Biochemist: The target is a DUF2508 domain-containing protein from an Oscillospiraceae bacterium.

Target sequence: MEGILKNIKFFTKERENQEAIEQYREILLDLERLRTQIEQVDSNFNMATDEDLVESYIYEANALAARYRFLLREAKEQKSRLGKAAFFVGTTGE

Starting minibinder: DKIKKLIKLAQEAIEALKNGDEDQVVLIKKVADALDPDDSDPLVREILKLIKKLIKKMEDDDDDDDDEVEILAFELRLYLKFFIIVLEKKMQ

Predicted structure:
Amino acid sequence: MEGILKNIKFFTKERENQEAIEQYREILLDLERLRTQIEQVDSNFNMATDEDLVESYIYEANALAARYRFLLREAKEQKSRLGKAAFFVGTTGE
Amino acid sequence: DKIKKLIKLAQEAIEALKNGDEDQVVLIKKVADALDPDDSDPLVREILKLIKKLIKKMEDDDDDDDDEVEILAFELRLYLKFFIIVLEKKMQ
């Protein structure tokens, strides 16, 4: 019984580490997609001549910037968690 | 004349922010100095707020802040472009 429980906890920890790595990669992919959207808004703004359209791009930029800041915080937090996991992996994965 | 000078200064700041020029801090400070800090215009207040935040982050030599500097510079560029449109309307 006890050895089975220790093995289950070990495999659960390894799966949690893999899930954390995948989550970090997903955040980085979302940041890259958002950067592309930010560049598109900048380009659209430069081509716009109508005041209402220009104002709409300002609001779009504000929304994108807010989402970008949120994902930056998530990425930094997740990177810190991976630093702890990489420390454990580093002692075994040399 | 003052409006035209402010438009030119804003245009120079926008280009410096886009290119990441070494003089971008000097140029955005000049924009802030040309603006009235007691102005009740929400656009002027937002520009001054962004400039203050951007300068603080640029003076912080933490590499982790480079992405935050980039997004603040993007926001400031768009607000300055909008400000130029508003100023050009006032000249008409």

Structural biologist: The structures and binding effects we discuss are all computed predictions, not experimental results.

Biochemist: What does E75Q do in the binder's fourth helix?

Structural biologist: It is predicted to strengthen binding. Glutamate forms a salt bridge with target R69, whereas glutamine hydrogen-bonds to both R69 and N62, still resting against A65. An amide can donate and accept hydrogen bonds, which probably helps it link them. This variant becomes the parent sequence.

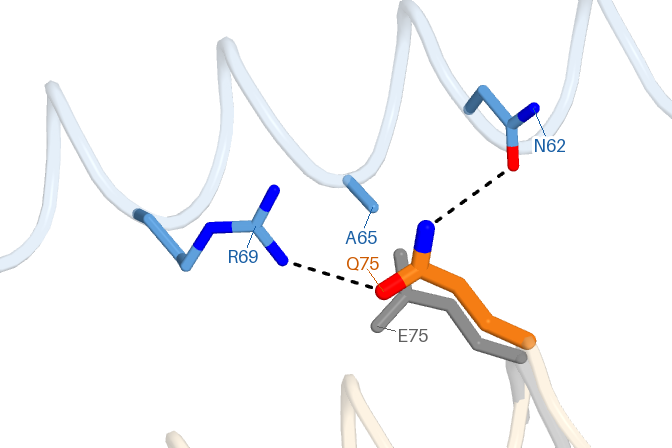
E75Q beside target N62, A65 and R69, with the old side chain gray, the new one orange and target residues blue. These views use one predicted model apiece and draw its polar contacts as dashes; some don't hold up in repeat predictions, and the text doesn't count them.

Biochemist: What about I71Y with V86Q, in the same helix?

Structural biologist: The pair is expected to hurt. Tyrosine keeps isoleucine's contact with target Y68 but trades A65 for I38, and binder Q75 loses its hydrogen bond to R69. The ring may be too bulky here. Q86 gains a hydrogen bond to target E51, but the parent sequence stays.

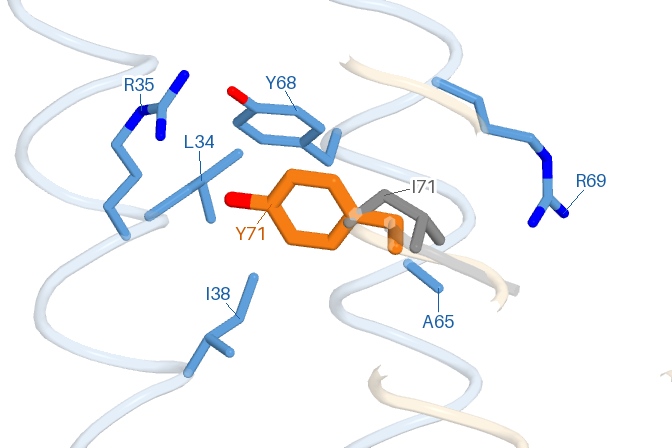
I71Y near target I38, A65, Y68 and R69.

Biochemist: And Y79R with K89Q?

Structural biologist: That variant is predicted to bind far worse, with no reliable placement on the target. The edits remove a tyrosine that lies against target I58 and hydrogen-bonds to N62, and a lysine that pairs with E51. Either loss could matter, so both residues stay.

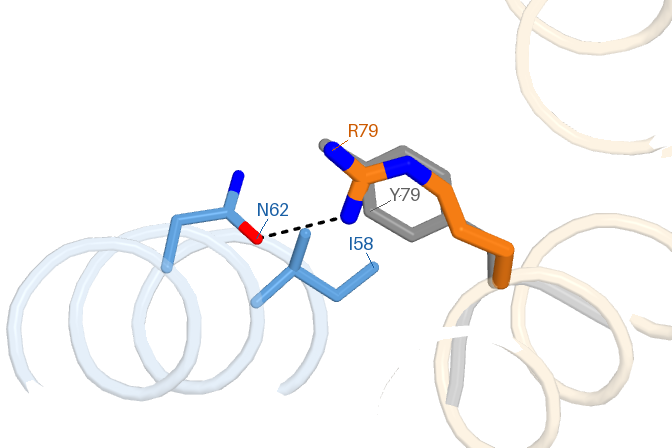
Y79R with target I58 and N62.

Biochemist: Suppose we combine I71L, K81R and K89Y.

Structural biologist: They are predicted to weaken binding and are dropped. Leucine keeps the contacts with target A65 and Y68 and adds R69. Arginine reproduces lysine's interactions with D42, F45 and N46. Tyrosine, however, finds no lasting partner, so the lost salt bridge to E51 is the likeliest cost.

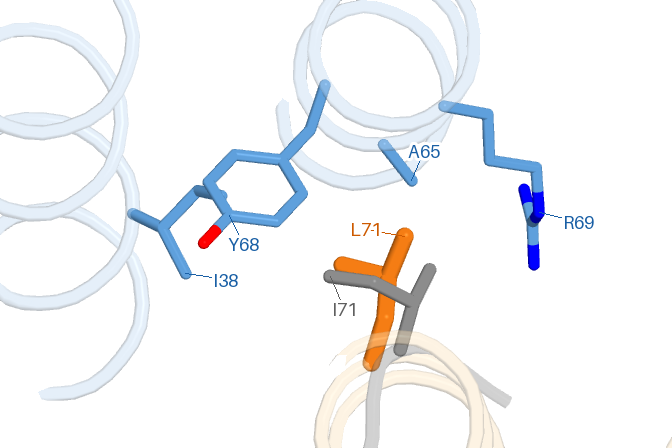
I71L among target I38, A65, Y68 and R69.

Biochemist: How about K57I, in the third helix, with L72T in the fourth?

Structural biologist: This variant is predicted to bind better and becomes the parent sequence. Position 57 has no consistent target contact before or after. Threonine's hydroxyl offers a hydrogen bond to target R69, where leucine had no stable partner. That plausibly helps, although binder K53 now sits near the similarly charged R69, and neither edit is seen alone.

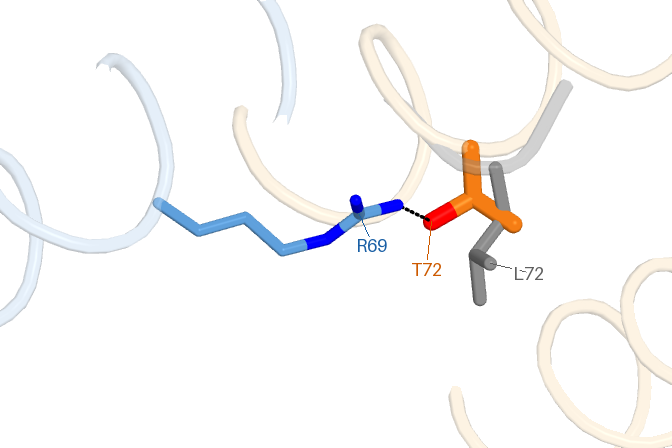
L72T next to target R69.

Biochemist: What happens with F74H?

Structural biologist: It is expected to hurt, so phenylalanine stays. Its ring covers target I38, D42 and A61, while histidine retains only I38. Binder K81 also loses its salt bridge to D42. A smaller, more polar ring seems to fill this largely hydrophobic patch poorly.

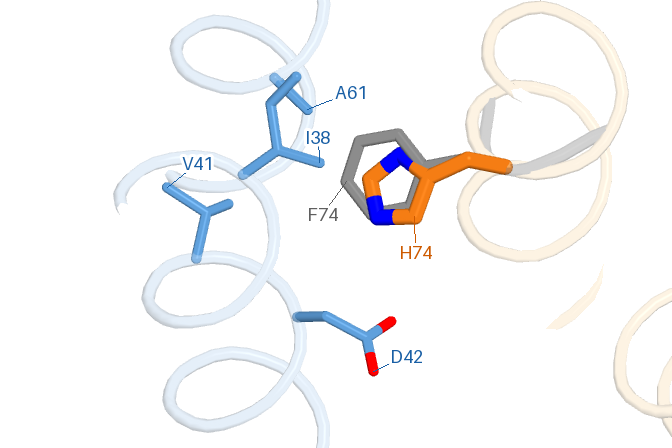
F74H facing target I38, V41, D42 and A61.

Biochemist: And T72K, L78F and K81V together?

Structural biologist: They are predicted to weaken binding greatly and are set aside. K72 replaces the hydrogen bond to target R69 with a neighboring like charge. V81 still touches F45 but gives up lysine's bonds to D42 and N46. F78 touches more of the target than leucine, including V41, Y57 and A61, but any benefit is apparently outweighed.

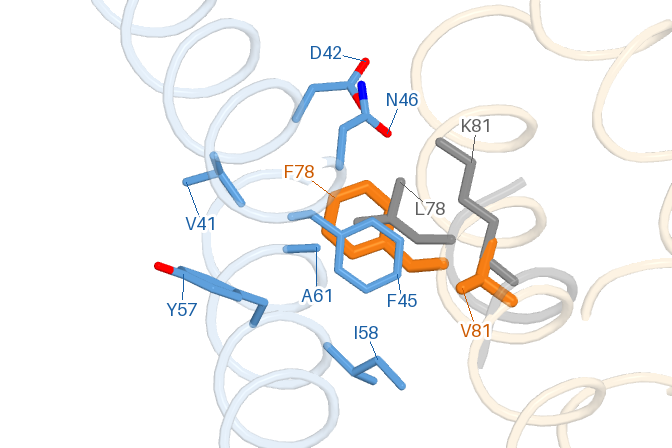
L78F and K81V around target D42, F45, N46 and I58.

Biochemist: What about D65V, L78V and I85V?

Structural biologist: The trio is expected to help, giving a new parent sequence. V78 keeps leucine's contacts with target F45 and I58 and adds Y57 and A61. Position 85 shifts from V54 to E51, while 65 has no regular partner either way. Binder K81 trades its D42 salt bridge for a hydrogen bond to the N46 backbone. Shorter side chains may let the helix settle closer, though no edit can be credited individually.

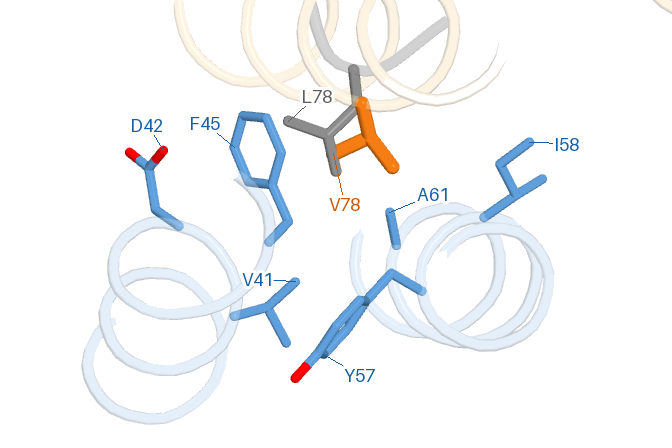
L78V amid target F45, Y57, I58 and A61.

Biochemist: What does F74P do?

Structural biologist: It is predicted to weaken binding, so F74 remains. Proline keeps target I38 but loses V41, D42 and A61, and binder E70 loses its salt bridge to R35. Proline can distort a helix, but the similar retreat with histidine suggests that this site needs phenylalanine's broad nonpolar face.

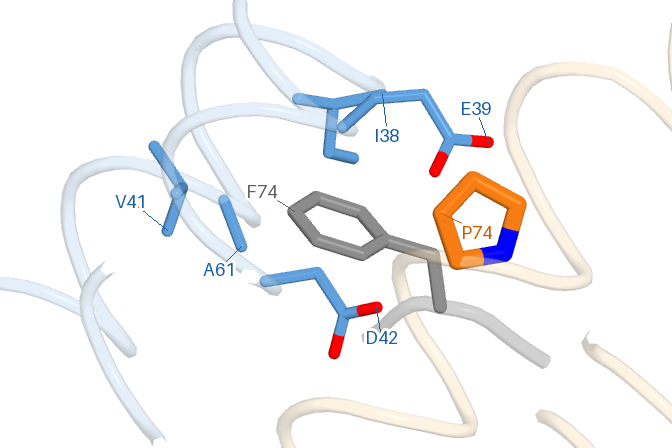
F74P near target I38, V41, D42 and A61.

Biochemist: How do D67N, I71D and T72Y fare?

Structural biologist: They are expected to hurt badly and are discarded; no dependable bound structure emerges. In the parent sequence, D67 pairs with target R35, T72 hydrogen-bonds to R69, and I71 nestles among I38, A65, Y68 and R69. Putting a charge into that mostly hydrophobic site is probably costly.

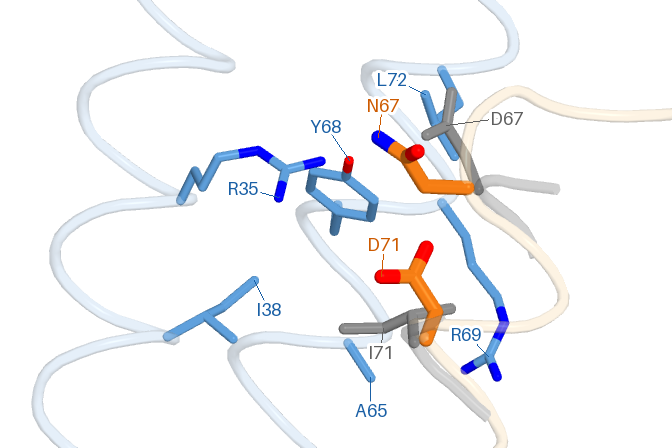
I71D and D67N laid onto the parent sequence's pose, near target R35, I38, Y68 and L72.

Biochemist: And D64E, V78Y and F82N?

Structural biologist: This variant is predicted to bind much worse and is not kept. E64 swaps a backbone hydrogen bond to target K76 for a salt bridge, and Y78 gains hydrogen bonds to D42. But binder F74 loses V41 and D42, perhaps crowded by tyrosine. N82 touches only I58, where phenylalanine also covers E51, V54 and E55.

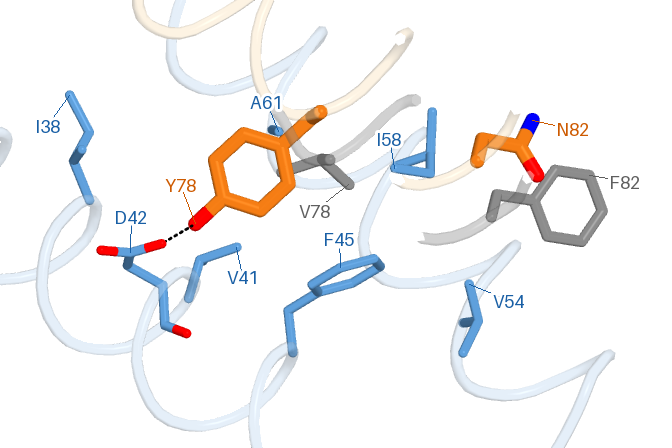
V78Y and F82N with target D42, F45, V54 and I58.

Biochemist: What about Q75M with F82L?

Structural biologist: The pair is predicted to weaken binding sharply, so the parent sequence stands. Methionine lies against target A61, N62 and A65 but lacks glutamine's hydrogen bonds to N62 and R69. Leucine at 82 reaches only I58. Both losses may contribute.

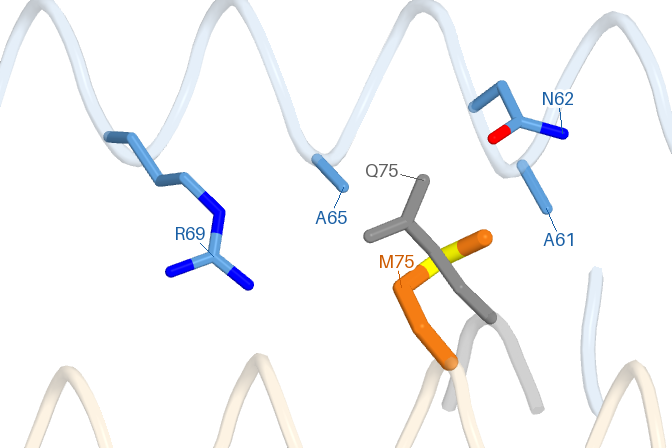
Q75M beside target A61, N62, A65 and R69.

Biochemist: And F82L with T72S and V78L?

Structural biologist: That combination is expected to hurt considerably and is dropped. Serine preserves the hydrogen bond to target R69. L78 loses valine's contacts with Y57 and A61, and L82 loses phenylalanine's with E51 and E55. Poorer packing at these positions is the likelier explanation.

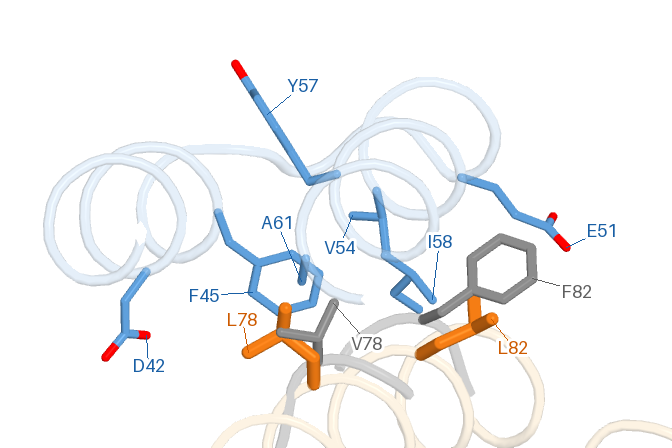
V78L and F82L among target F45, V54, Y57 and I58.

Biochemist: What comes of I71L, Q75L and R77Y?

Structural biologist: The variant is predicted to bind far worse, with its position on the target uncertain, and is set aside. Leucine cannot make Q75's hydrogen bonds, and tyrosine cannot replace R77's salt bridge to target D42. Those changes look more damaging than the conservative swap at 71.

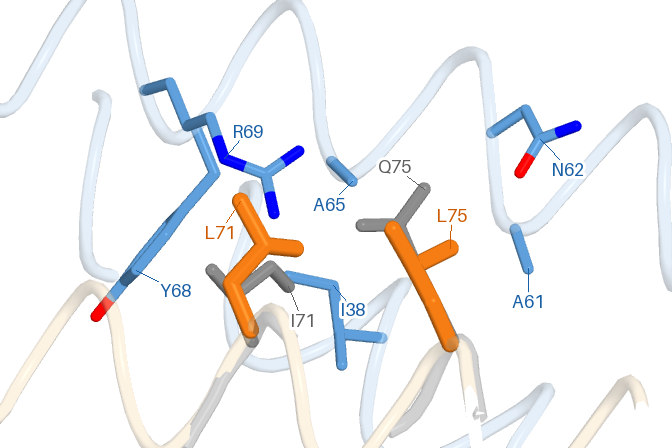
I71L and Q75L laid onto the parent sequence's pose, near target N62, A65, Y68 and R69.

Biochemist: How about Q75M with R77L?

Structural biologist: These are predicted to weaken binding severely and are not carried forward. Again there is no trustworthy pose. Nonpolar side chains replace the binder's links to target N62, R69 and D42, suggesting that this stretch needs polar partners.

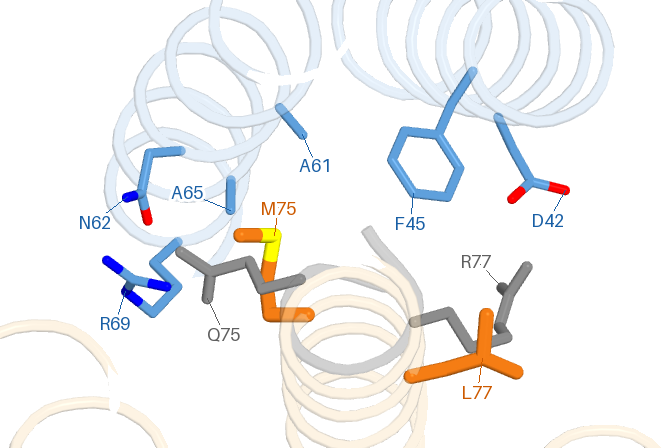
Q75M and R77L with target D42, N62 and R69.

Biochemist: And K53E, D64S and D67E?

Structural biologist: Predicted binding is essentially unchanged, so the parent sequence stays. E53 removes the like charge near target R69 without gaining a partner. S64 only grazes K76, losing the backbone hydrogen bond, and E67 keeps touching target L72 but loses the R35 salt bridge. The effects may cancel, or each may be small.

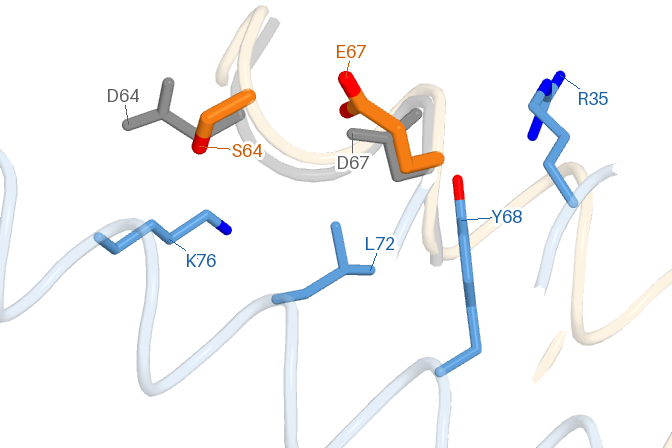
D67E and D64S near target R35, L72 and K76.

Biochemist: What about Y79M, K81I and V86R?

Structural biologist: They are expected to hurt a great deal and are not kept. Methionine retains target I58 but loses tyrosine's hydrogen bond to N62. Isoleucine retains F45 but cannot make lysine's hydrogen bonds to the backbone of N46 and A48. R86 leans more fully on E51 than valine does, apparently without compensating.

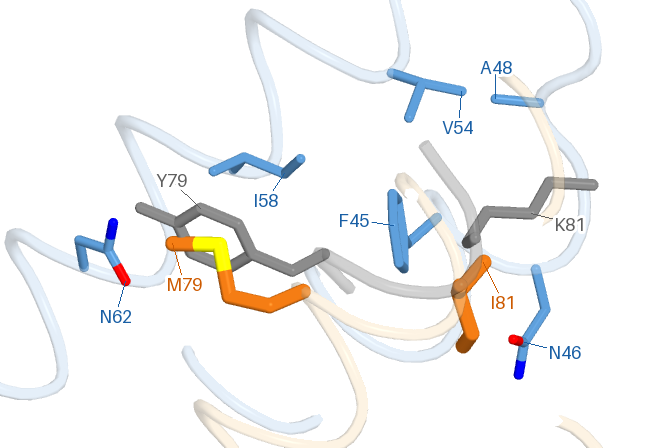
K81I and Y79M with target F45, N46, A48, I58 and N62.

Biochemist: Which design comes out best overall?

Structural biologist: The one carrying K57I, D65V, L72T, E75Q, L78V and I85V. It is predicted to bind far better than the start, with a confidently modelled interface.

Final sequence: DKIKKLIKLAQEAIEALKNGDEDQVVLIKKVADALDPDDSDPLVREILKLIKKLIKIMEDDDDDVDDEVEITAFQLRVYLKFFIVVLEKKMQ

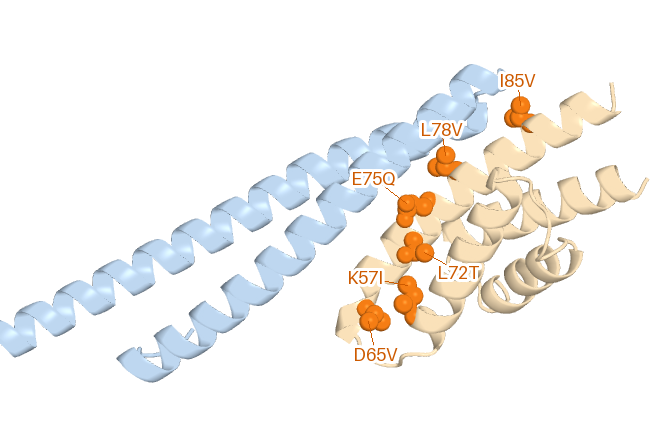
The final complex, with the target pale blue, the binder pale orange and side chains that differ from the start as orange spheres.

Biochemist: So what does this target want from a binder?

Structural biologist: The predictions favor a helix with a well-fitted hydrophobic face: I71 against target A65 and Y68, F74 over I38, V41 and A61, a compact V78 between F45 and I58, and aromatic F82 across V54 and I58.

Alongside that face, they favor hydrogen bonds from Q75 to target N62 and R69, T72 to R69, and Y79 to N62. Positive side chains suit the rest: R77 for target D42, K81 for the backbone of N46 and A48, and K89 for E51.

They argue against histidine or proline at 74 and, less certainly because those edits come in groups, against charge at 71, bulky rings at 78, smaller residues at 82, and nonpolar replacements at 75, 77 or 81.